# Shaping a nanobody against a STAS/SEC14 domain protein

The starting design is a 113-residue nanobody (VHH) that sits against a mostly helical face of its target, a STAS/SEC14 domain-containing protein from Rhodospirillales. Every structure and binding effect described here is a computer prediction, not a measurement.

Target sequence: MGISWKIHKAENLVSFSVFGQSSLLETVDALRDLATAPDFRSGMRRLYVCDDDLTAAPGLDSTQGAFVDVLGFQIAKMFDHPATAALVYRRDNTVAADRFANTARVCDEIYARDGKGPMDRKVFEDIEDAVAWLNLPPGFRPL

Starting nanobody: DVQLVESGGGLVQPGGSLRLSCAASESISSWPFVAWYRQGPGEQRELVAVIRGESTKRYADSVKGRFTISRDNAKNMVYLLMSNLRPEDTAVYYCNRDLLAPWGQGTQVTVSS

Co-folded model of the target and the binder:
Amino acid sequence: MGISWKIHKAENLVSFSVFGQSSLLETVDALRDLATAPDFRSGMRRLYVCDDDLTAAPGLDSTQGAFVDVLGFQIAKMFDHPATAALVYRRDNTVAADRFANTARVCDEIYARDGKGPMDRKVFEDIEDAVAWLNLPPGFRPL
Amino acid sequence: DVQLVESGGGLVQPGGSLRLSCAASESISSWPFVAWYRQGPGEQRELVAVIRGESTKRYADSVKGRFTISRDNAKNMVYLLMSNLRPEDTAVYYCNRDLLAPWGQGTQVTVSS
Repeated sequence: MGISWKIHKAENLVSFSVFGQSSLLETVDALRDLATAPDFRSGMRRLYVCDDDLTAAPGLDSTQGAFVDVLGFQIAKMFDHPATAALVYRRDNTVAADRFANTARVCDEIYARDGKGPMDRKVFEDIEDAVAWLNLPPGFRPL
Repeated sequence: DVQLVESGGGLVQPGGSLRLSCAASESISSWPFVAWYRQGPGEQRELVAVIRGESTKRYADSVKGRFTISRDNAKNMVYLLMSNLRPEDTAVYYCNRDLLAPWGQGTQVTVSS
């Protein structure tokens, strides 16, 4: 429920499964667990795979902003720059699109304060396209 | 490394006001955001307010219009001004900017007649 992760040490990659409804604190708890995992490296690339039924967590209304403010900071602190992220979700998934675009905007604002360029991110509808973009073998199973 | 110390809590009657303070152990002028959280008896901790940069403020629906977050970079302080307090606002309040870091002790707010 919400978010889970898997480390692929040999591929320098962390994959995330994003599904259903997750609160900000549930998401941060998952990131905290990841940050303390023995095989985690801050230089790892990210691959997010979003379920079609992803929904916004209730609570803070225009509060996607509050969620993305906090989440964007945690991501920018946790992962090295240049940051690479592949995101897999359907084009019409407006919840996923808003969440990731706004989180990326916050990360990029933080990078800019340090004189750094934006994250290297790309959106895909097909997981195999994301796998190819990450230079991983066809049929790689990220989750 | 960064220490945040909450203060200003206390016992207040319904409809009353309190100002919570969050003192930082370092300059906060470069901080991208800081937030207030609260945890009521037997409840999970919840986000209450966020200030991003100098002036972008966001609030939980339950406190919108009643609470105001602010920062004073010269004093290295972040504030939560709470007005029109209700019994359901009774909680330990925490400030934090790095959720991967340990929480502070918090400051208790009790709204009771």

Residues are numbered sequentially along each chain, without an antibody numbering scheme. The nanobody's CDR1 rests P32 and F33 on the target's F73. In CDR2, V50 covers the target's A66, while R52 and R58 form salt bridges with its D69. From CDR3, D98 pairs with the target's K77, L99 lies against V28 and V70, and L100 leans on R32. Framework residues R45 and L47 reach the target's L25 and L24, respectively.

Each trial mutates the nanobody and is compared with the parent, the best design up to that point.

## F33→A

F33 in CDR1 lays its ring against the target's F73. Can a methyl group do the same job?

The modelled interface deteriorates, and the variant cannot be placed reliably. Alanine is probably too short to cover the nonpolar surface of F73.

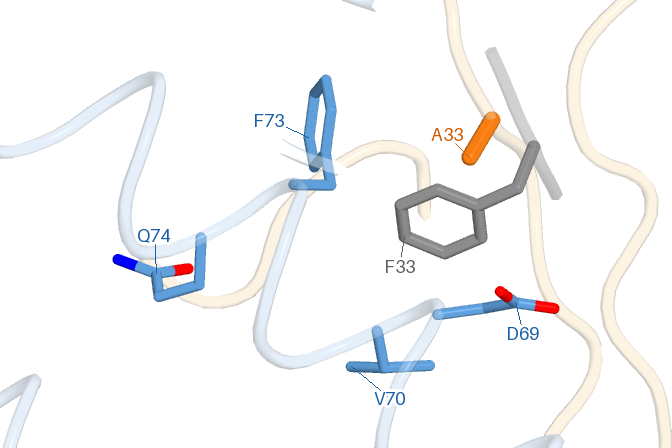
F33→A near the target's V70 and F73, with the old side chain in gray, the new one in orange and target residues in blue. In every panel, a dashed line is a polar contact in that particular model; the text counts only contacts that most of the models share.

## F33→R/L99→M

F33 meets the target's F73, while L99 in CDR3 touches V28 and V70 and hydrogen-bonds to R32 through its backbone. What happens with arginine and methionine in their places?

Predicted binding is greatly reduced, with no dependable pose. Methionine stays hydrophobic, so the new charge beside F73 is the likelier culprit, but the two effects cannot be separated.

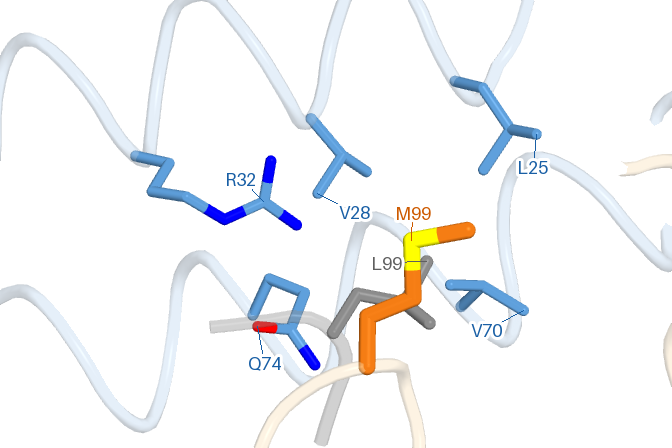
L99→M near the target's V28, R32 and V70, with the variant laid onto the earlier design's pose.

## R58→A/L100→D

R58 in CDR2 lies over the target's G65 and A66 and forms a salt bridge with D69. L100 in CDR3 rests on the target's R32. Is it worth giving up one salt bridge for a possible new one?

The variant is inferior by the score, and its position is uncertain. Alanine offers D69 no polar partner, and aspartate sacrifices a nonpolar contact along R32. Either loss could be responsible.

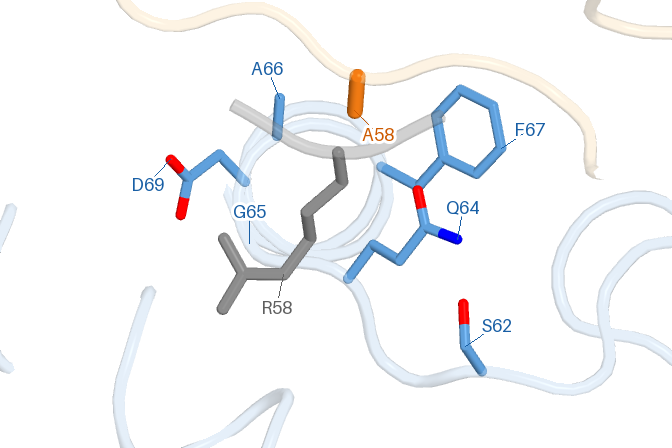
R58→A beside the target's G65, A66 and D69.

## R58→Y/L99→N

Tyrosine replaces the arginine paired with the target's D69, and asparagine replaces the leucine against V28 and V70. Do these neutral hydrogen bonders suit their surroundings?

The modelled interaction gets weaker, and no trustworthy pose emerges. A polar amide seems a poor match for two valines, though the bulky ring at 58 may also contribute.

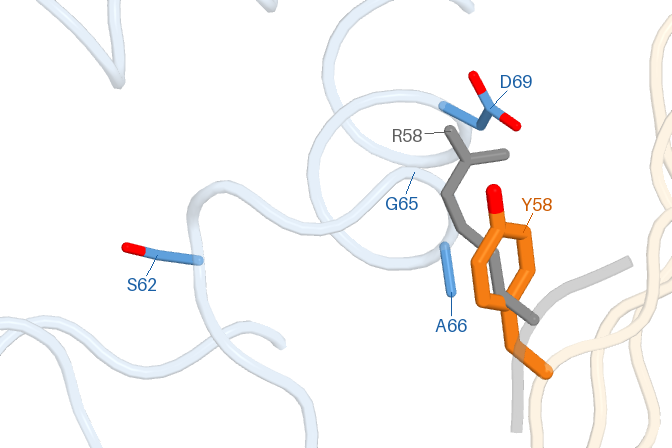
R58→Y near the target's S62, A66 and D69.

## R97→M

R97 in CDR3 only grazes the target's F73 and Q74. Does an uncharged chain of similar reach make a difference?

Predicted binding is essentially unchanged, so the parent stays. Methionine just brushes F73, suggesting that this position is too peripheral for the swap to matter.

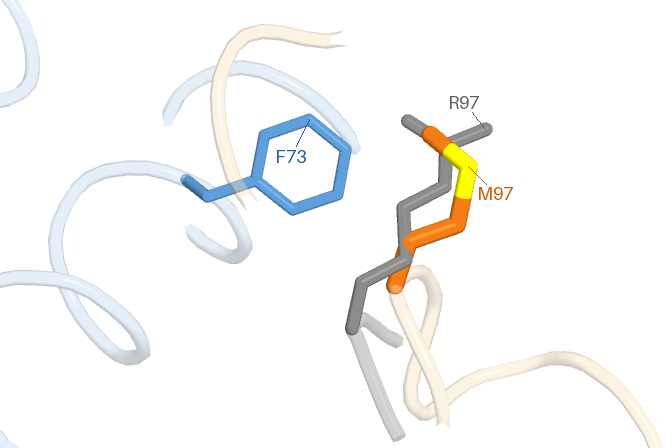
R97→M beside the target's F73.

## D98→Y

D98 in CDR3 lies against the target's K77 and forms a salt bridge with it. Can an aromatic ring stand in for the acid?

Here the modelled interface deteriorates, leaving the binding mode unclear. Tyrosine could in principle lie along a lysine, but that apparently does not repay the lost charge pairing.

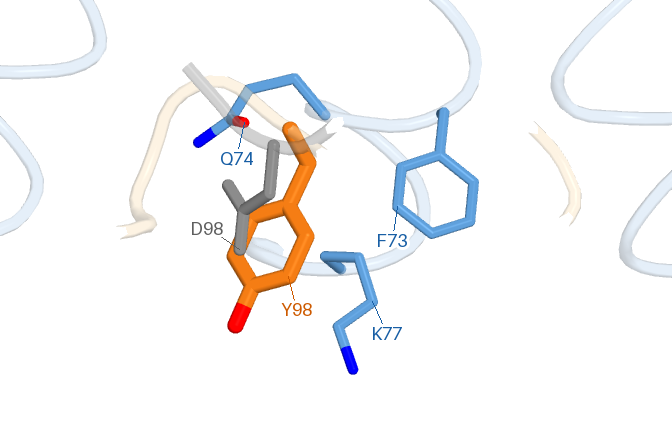
D98→Y near the target's F73, Q74 and K77.

## D98→R

The same aspartate, partner of the target's K77, now becomes a long, basic residue. How does the interface respond?

The modelled interaction gets much weaker, and the nanobody finds no convincing placement. Arginine removes the salt bridge and probably adds repulsion from K77, which would explain a steeper fall than with neutral tyrosine.

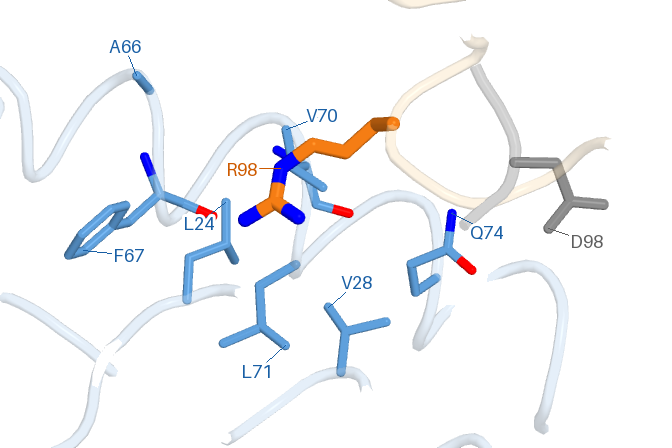
D98→R with the target's V28, V70 and Q74, the variant laid onto the earlier design's pose.

## R58→S

R58 spans the target's G65 and A66 and pairs with D69. What does a small hydroxyl side chain do in its place?

Predicted binding is improved, and this variant becomes the parent. S58 keeps the contacts with G65 and A66 and hydrogen-bonds to D69. Elsewhere, the nanobody's Y37 gains the target's L25 and its D61 gains the target's G59, while L99 loses V70. Serine may allow a closer fit while still giving D69 a partner. Alanine lacks that hydroxyl and tyrosine is much larger, although both were tested alongside other mutations.

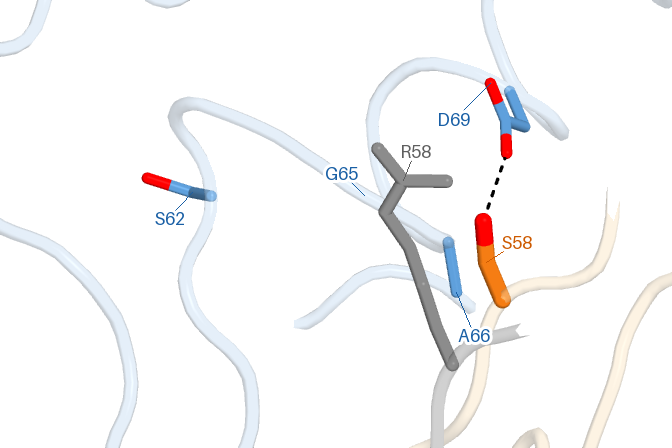
R58→S beside the target's G65, A66 and D69.

## F33→T

In the new parent, F33 touches the target's V70 as well as F73. Will a small, branched side chain with a hydroxyl serve?

This variant is far inferior by the score and lacks a reliable pose. Threonine both shrinks the side chain and brings a polar group to a nonpolar patch, a combination that is probably costly.

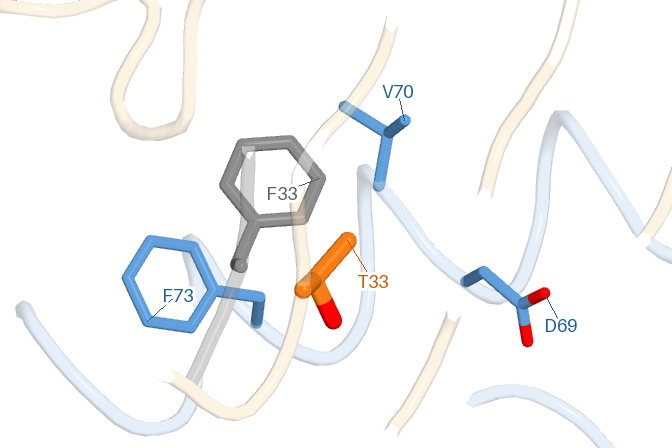
F33→T near the target's D69, V70 and F73.

## R52→H/L99→K

R52 in CDR2 forms salt bridges with the target's D69 and E109 and touches V106. L99 now contacts V28 and Q74, keeping its backbone bond to R32. How do histidine and lysine fare?

The modelled interface deteriorates sharply, and the pose is left in doubt. Lysine brings a charge near the target's hydrophobic V28 and basic R32, while histidine probably cannot maintain the salt bridges. The trial does not show which matters more.

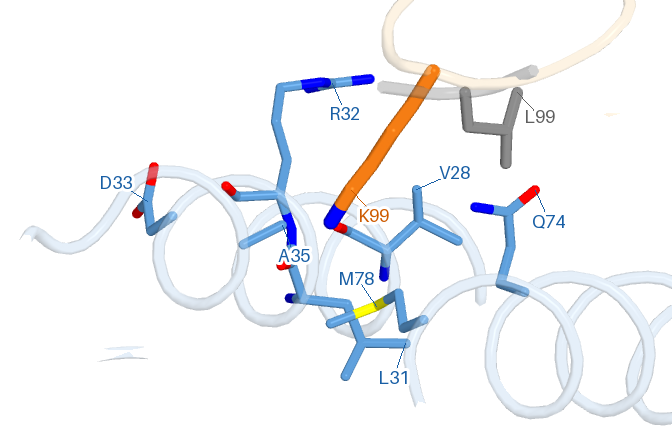
L99→K near the target's V28, R32 and Q74, with the variant laid onto the earlier design's pose.

## R52→Y

This time R52 changes alone. Can tyrosine replace its salt bridges to the target's D69 and E109 and its contact with V106?

The modelled interaction gets much stronger, making this the new parent. Y52 hydrogen-bonds to the target's D69 and N102 and lies against D69, F73 and V106. The pose also shifts: the nanobody's Y37 and R45 move from the target's L25 to L24, and L47 moves from L24 to F67. Tyrosine seems to suit this mixed site, with a ring for the nonpolar surfaces and a hydroxyl for the polar groups. The shift may supply part of the gain.

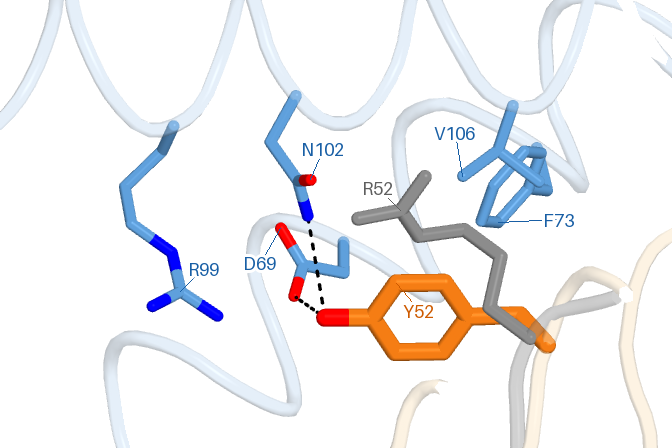
R52→Y among the target's D69, F73, N102 and V106, with the old binder laid onto the new pose.

## Y52→V/L99→E

Y52 now links the target's D69, F73, N102 and V106. L99 sits among L24, V28, V70 and Q74, with a backbone hydrogen bond to Q74. What follows from valine at one site and glutamate at the other?

Predicted binding is strongly reduced, and no clear pose remains. Valine lacks tyrosine's reach and hydroxyl, and glutamate would put a charge into a largely hydrophobic pocket. Both plausibly hurt.

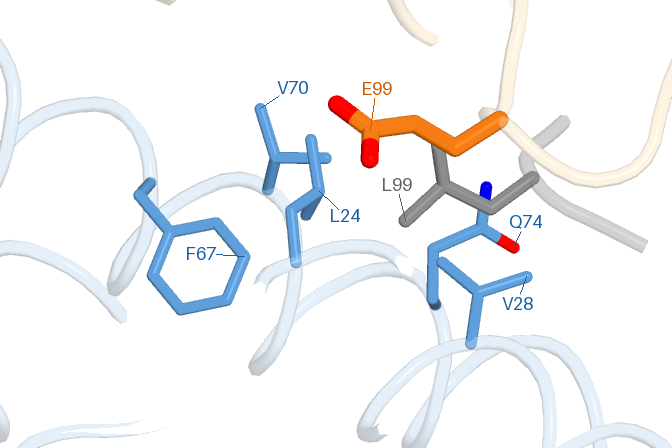
L99→E near the target's L24, V28, V70 and Q74.

## F33→Q/L99→Q

F33 covers the target's V70 and F73, and L99 occupies the pocket lined by L24, V28, V70 and Q74. Is glutamine, polar but uncharged, acceptable at these sites?

By the score the variant is far inferior, and it cannot be positioned with confidence. Both amides would face mostly nonpolar surfaces with few hydrogen-bond partners, though neither can be blamed individually.

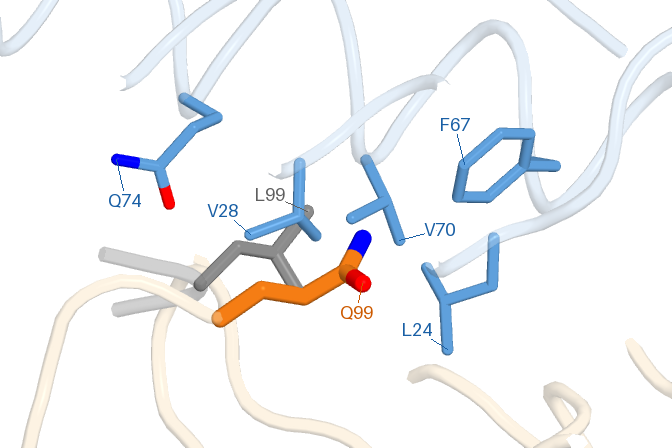
L99→Q near the target's L24, V28 and V70, with the variant laid onto the earlier design's pose.

## S29→F/F33→V

S29 in CDR1 hydrogen-bonds through its backbone to the target's R113, and F33 contacts V70 and F73. What if the loop gains a ring at 29 and gives one up at 33?

The modelled interface improves, and the parent takes on both mutations. F29 keeps the backbone bond and adds contact with R113, as aromatic rings often do with arginine. V33 still touches F73 but no longer V70. Valine is larger than alanine and lacks threonine's hydroxyl, which may be why it is tolerated, though those trials used earlier parents. The gain belongs to the pair, since neither mutation was tested alone.

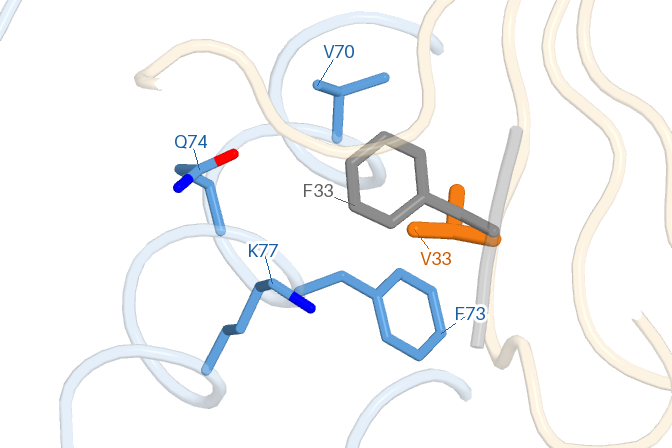
F33→V near the target's V70 and F73.

## V50→Y

V50 in CDR2 sits against the target's A66 and V70. Would a larger side chain make more of this contact?

The modelled interaction gets far weaker, with no credible pose, and valine is retained. The nanobody lies close to the target's helix here, probably leaving too little room for tyrosine.

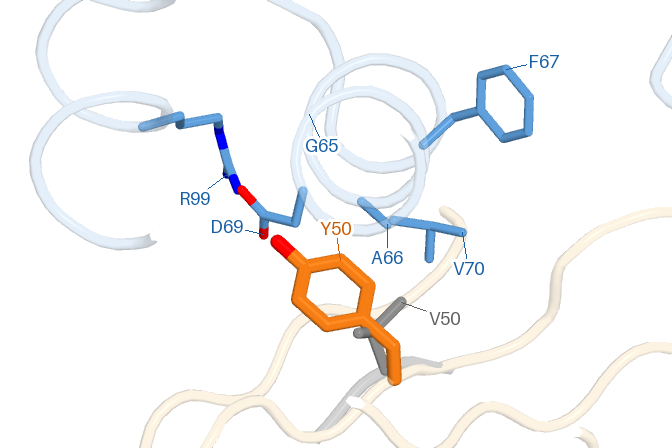
V50→Y near the target's A66, D69 and V70, with the variant laid onto the earlier design's pose.

## The best design and what the target wants

The best design carries S29→F/F33→V/R52→Y/R58→S. It is far superior to the start by the score, and its interface is predicted with confidence.

Final nanobody: DVQLVESGGGLVQPGGSLRLSCAASESIFSWPVVAWYRQGPGEQRELVAVIYGESTKSYADSVKGRFTISRDNAKNMVYLLMSNLRPEDTAVYYCNRDLLAPWGQGTQVTVSS

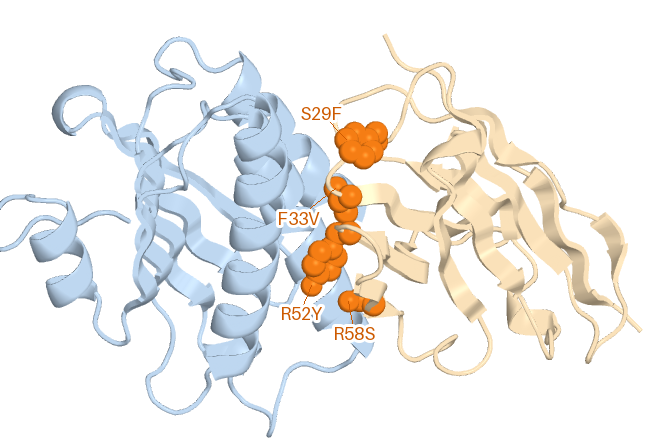
The whole final complex, with the target in pale blue, the binder in pale orange and the side chains that differ from the start as orange spheres.

The predictions favor nonpolar cover along the target's helix from A66 to F73. The nanobody supplies it through L47, a compact V50, P32 and a hydrophobic residue at 33, where valine works in combination with F29 against the target's R113. Leucine remains the choice at 99, facing the target's L24, V28 and V70. Every variant that replaced it fared worse, though each carried another mutation.

Around the target's D69, the predictions prefer neutral side chains to the original arginines. Serine at 58 hydrogen-bonds to the target's D69 and R99 in the final model, and tyrosine at 52 lies against D69, F73 and V106. Near the target's Q74 and K77, aspartate is favored at 98, while 97 tolerates methionine.

The predictions argue against a bulky ring at 50, against alanine or polar groups at 33, and against giving up the acid at 98, especially for a positive charge. Less directly, they also discourage polar or charged side chains at 99.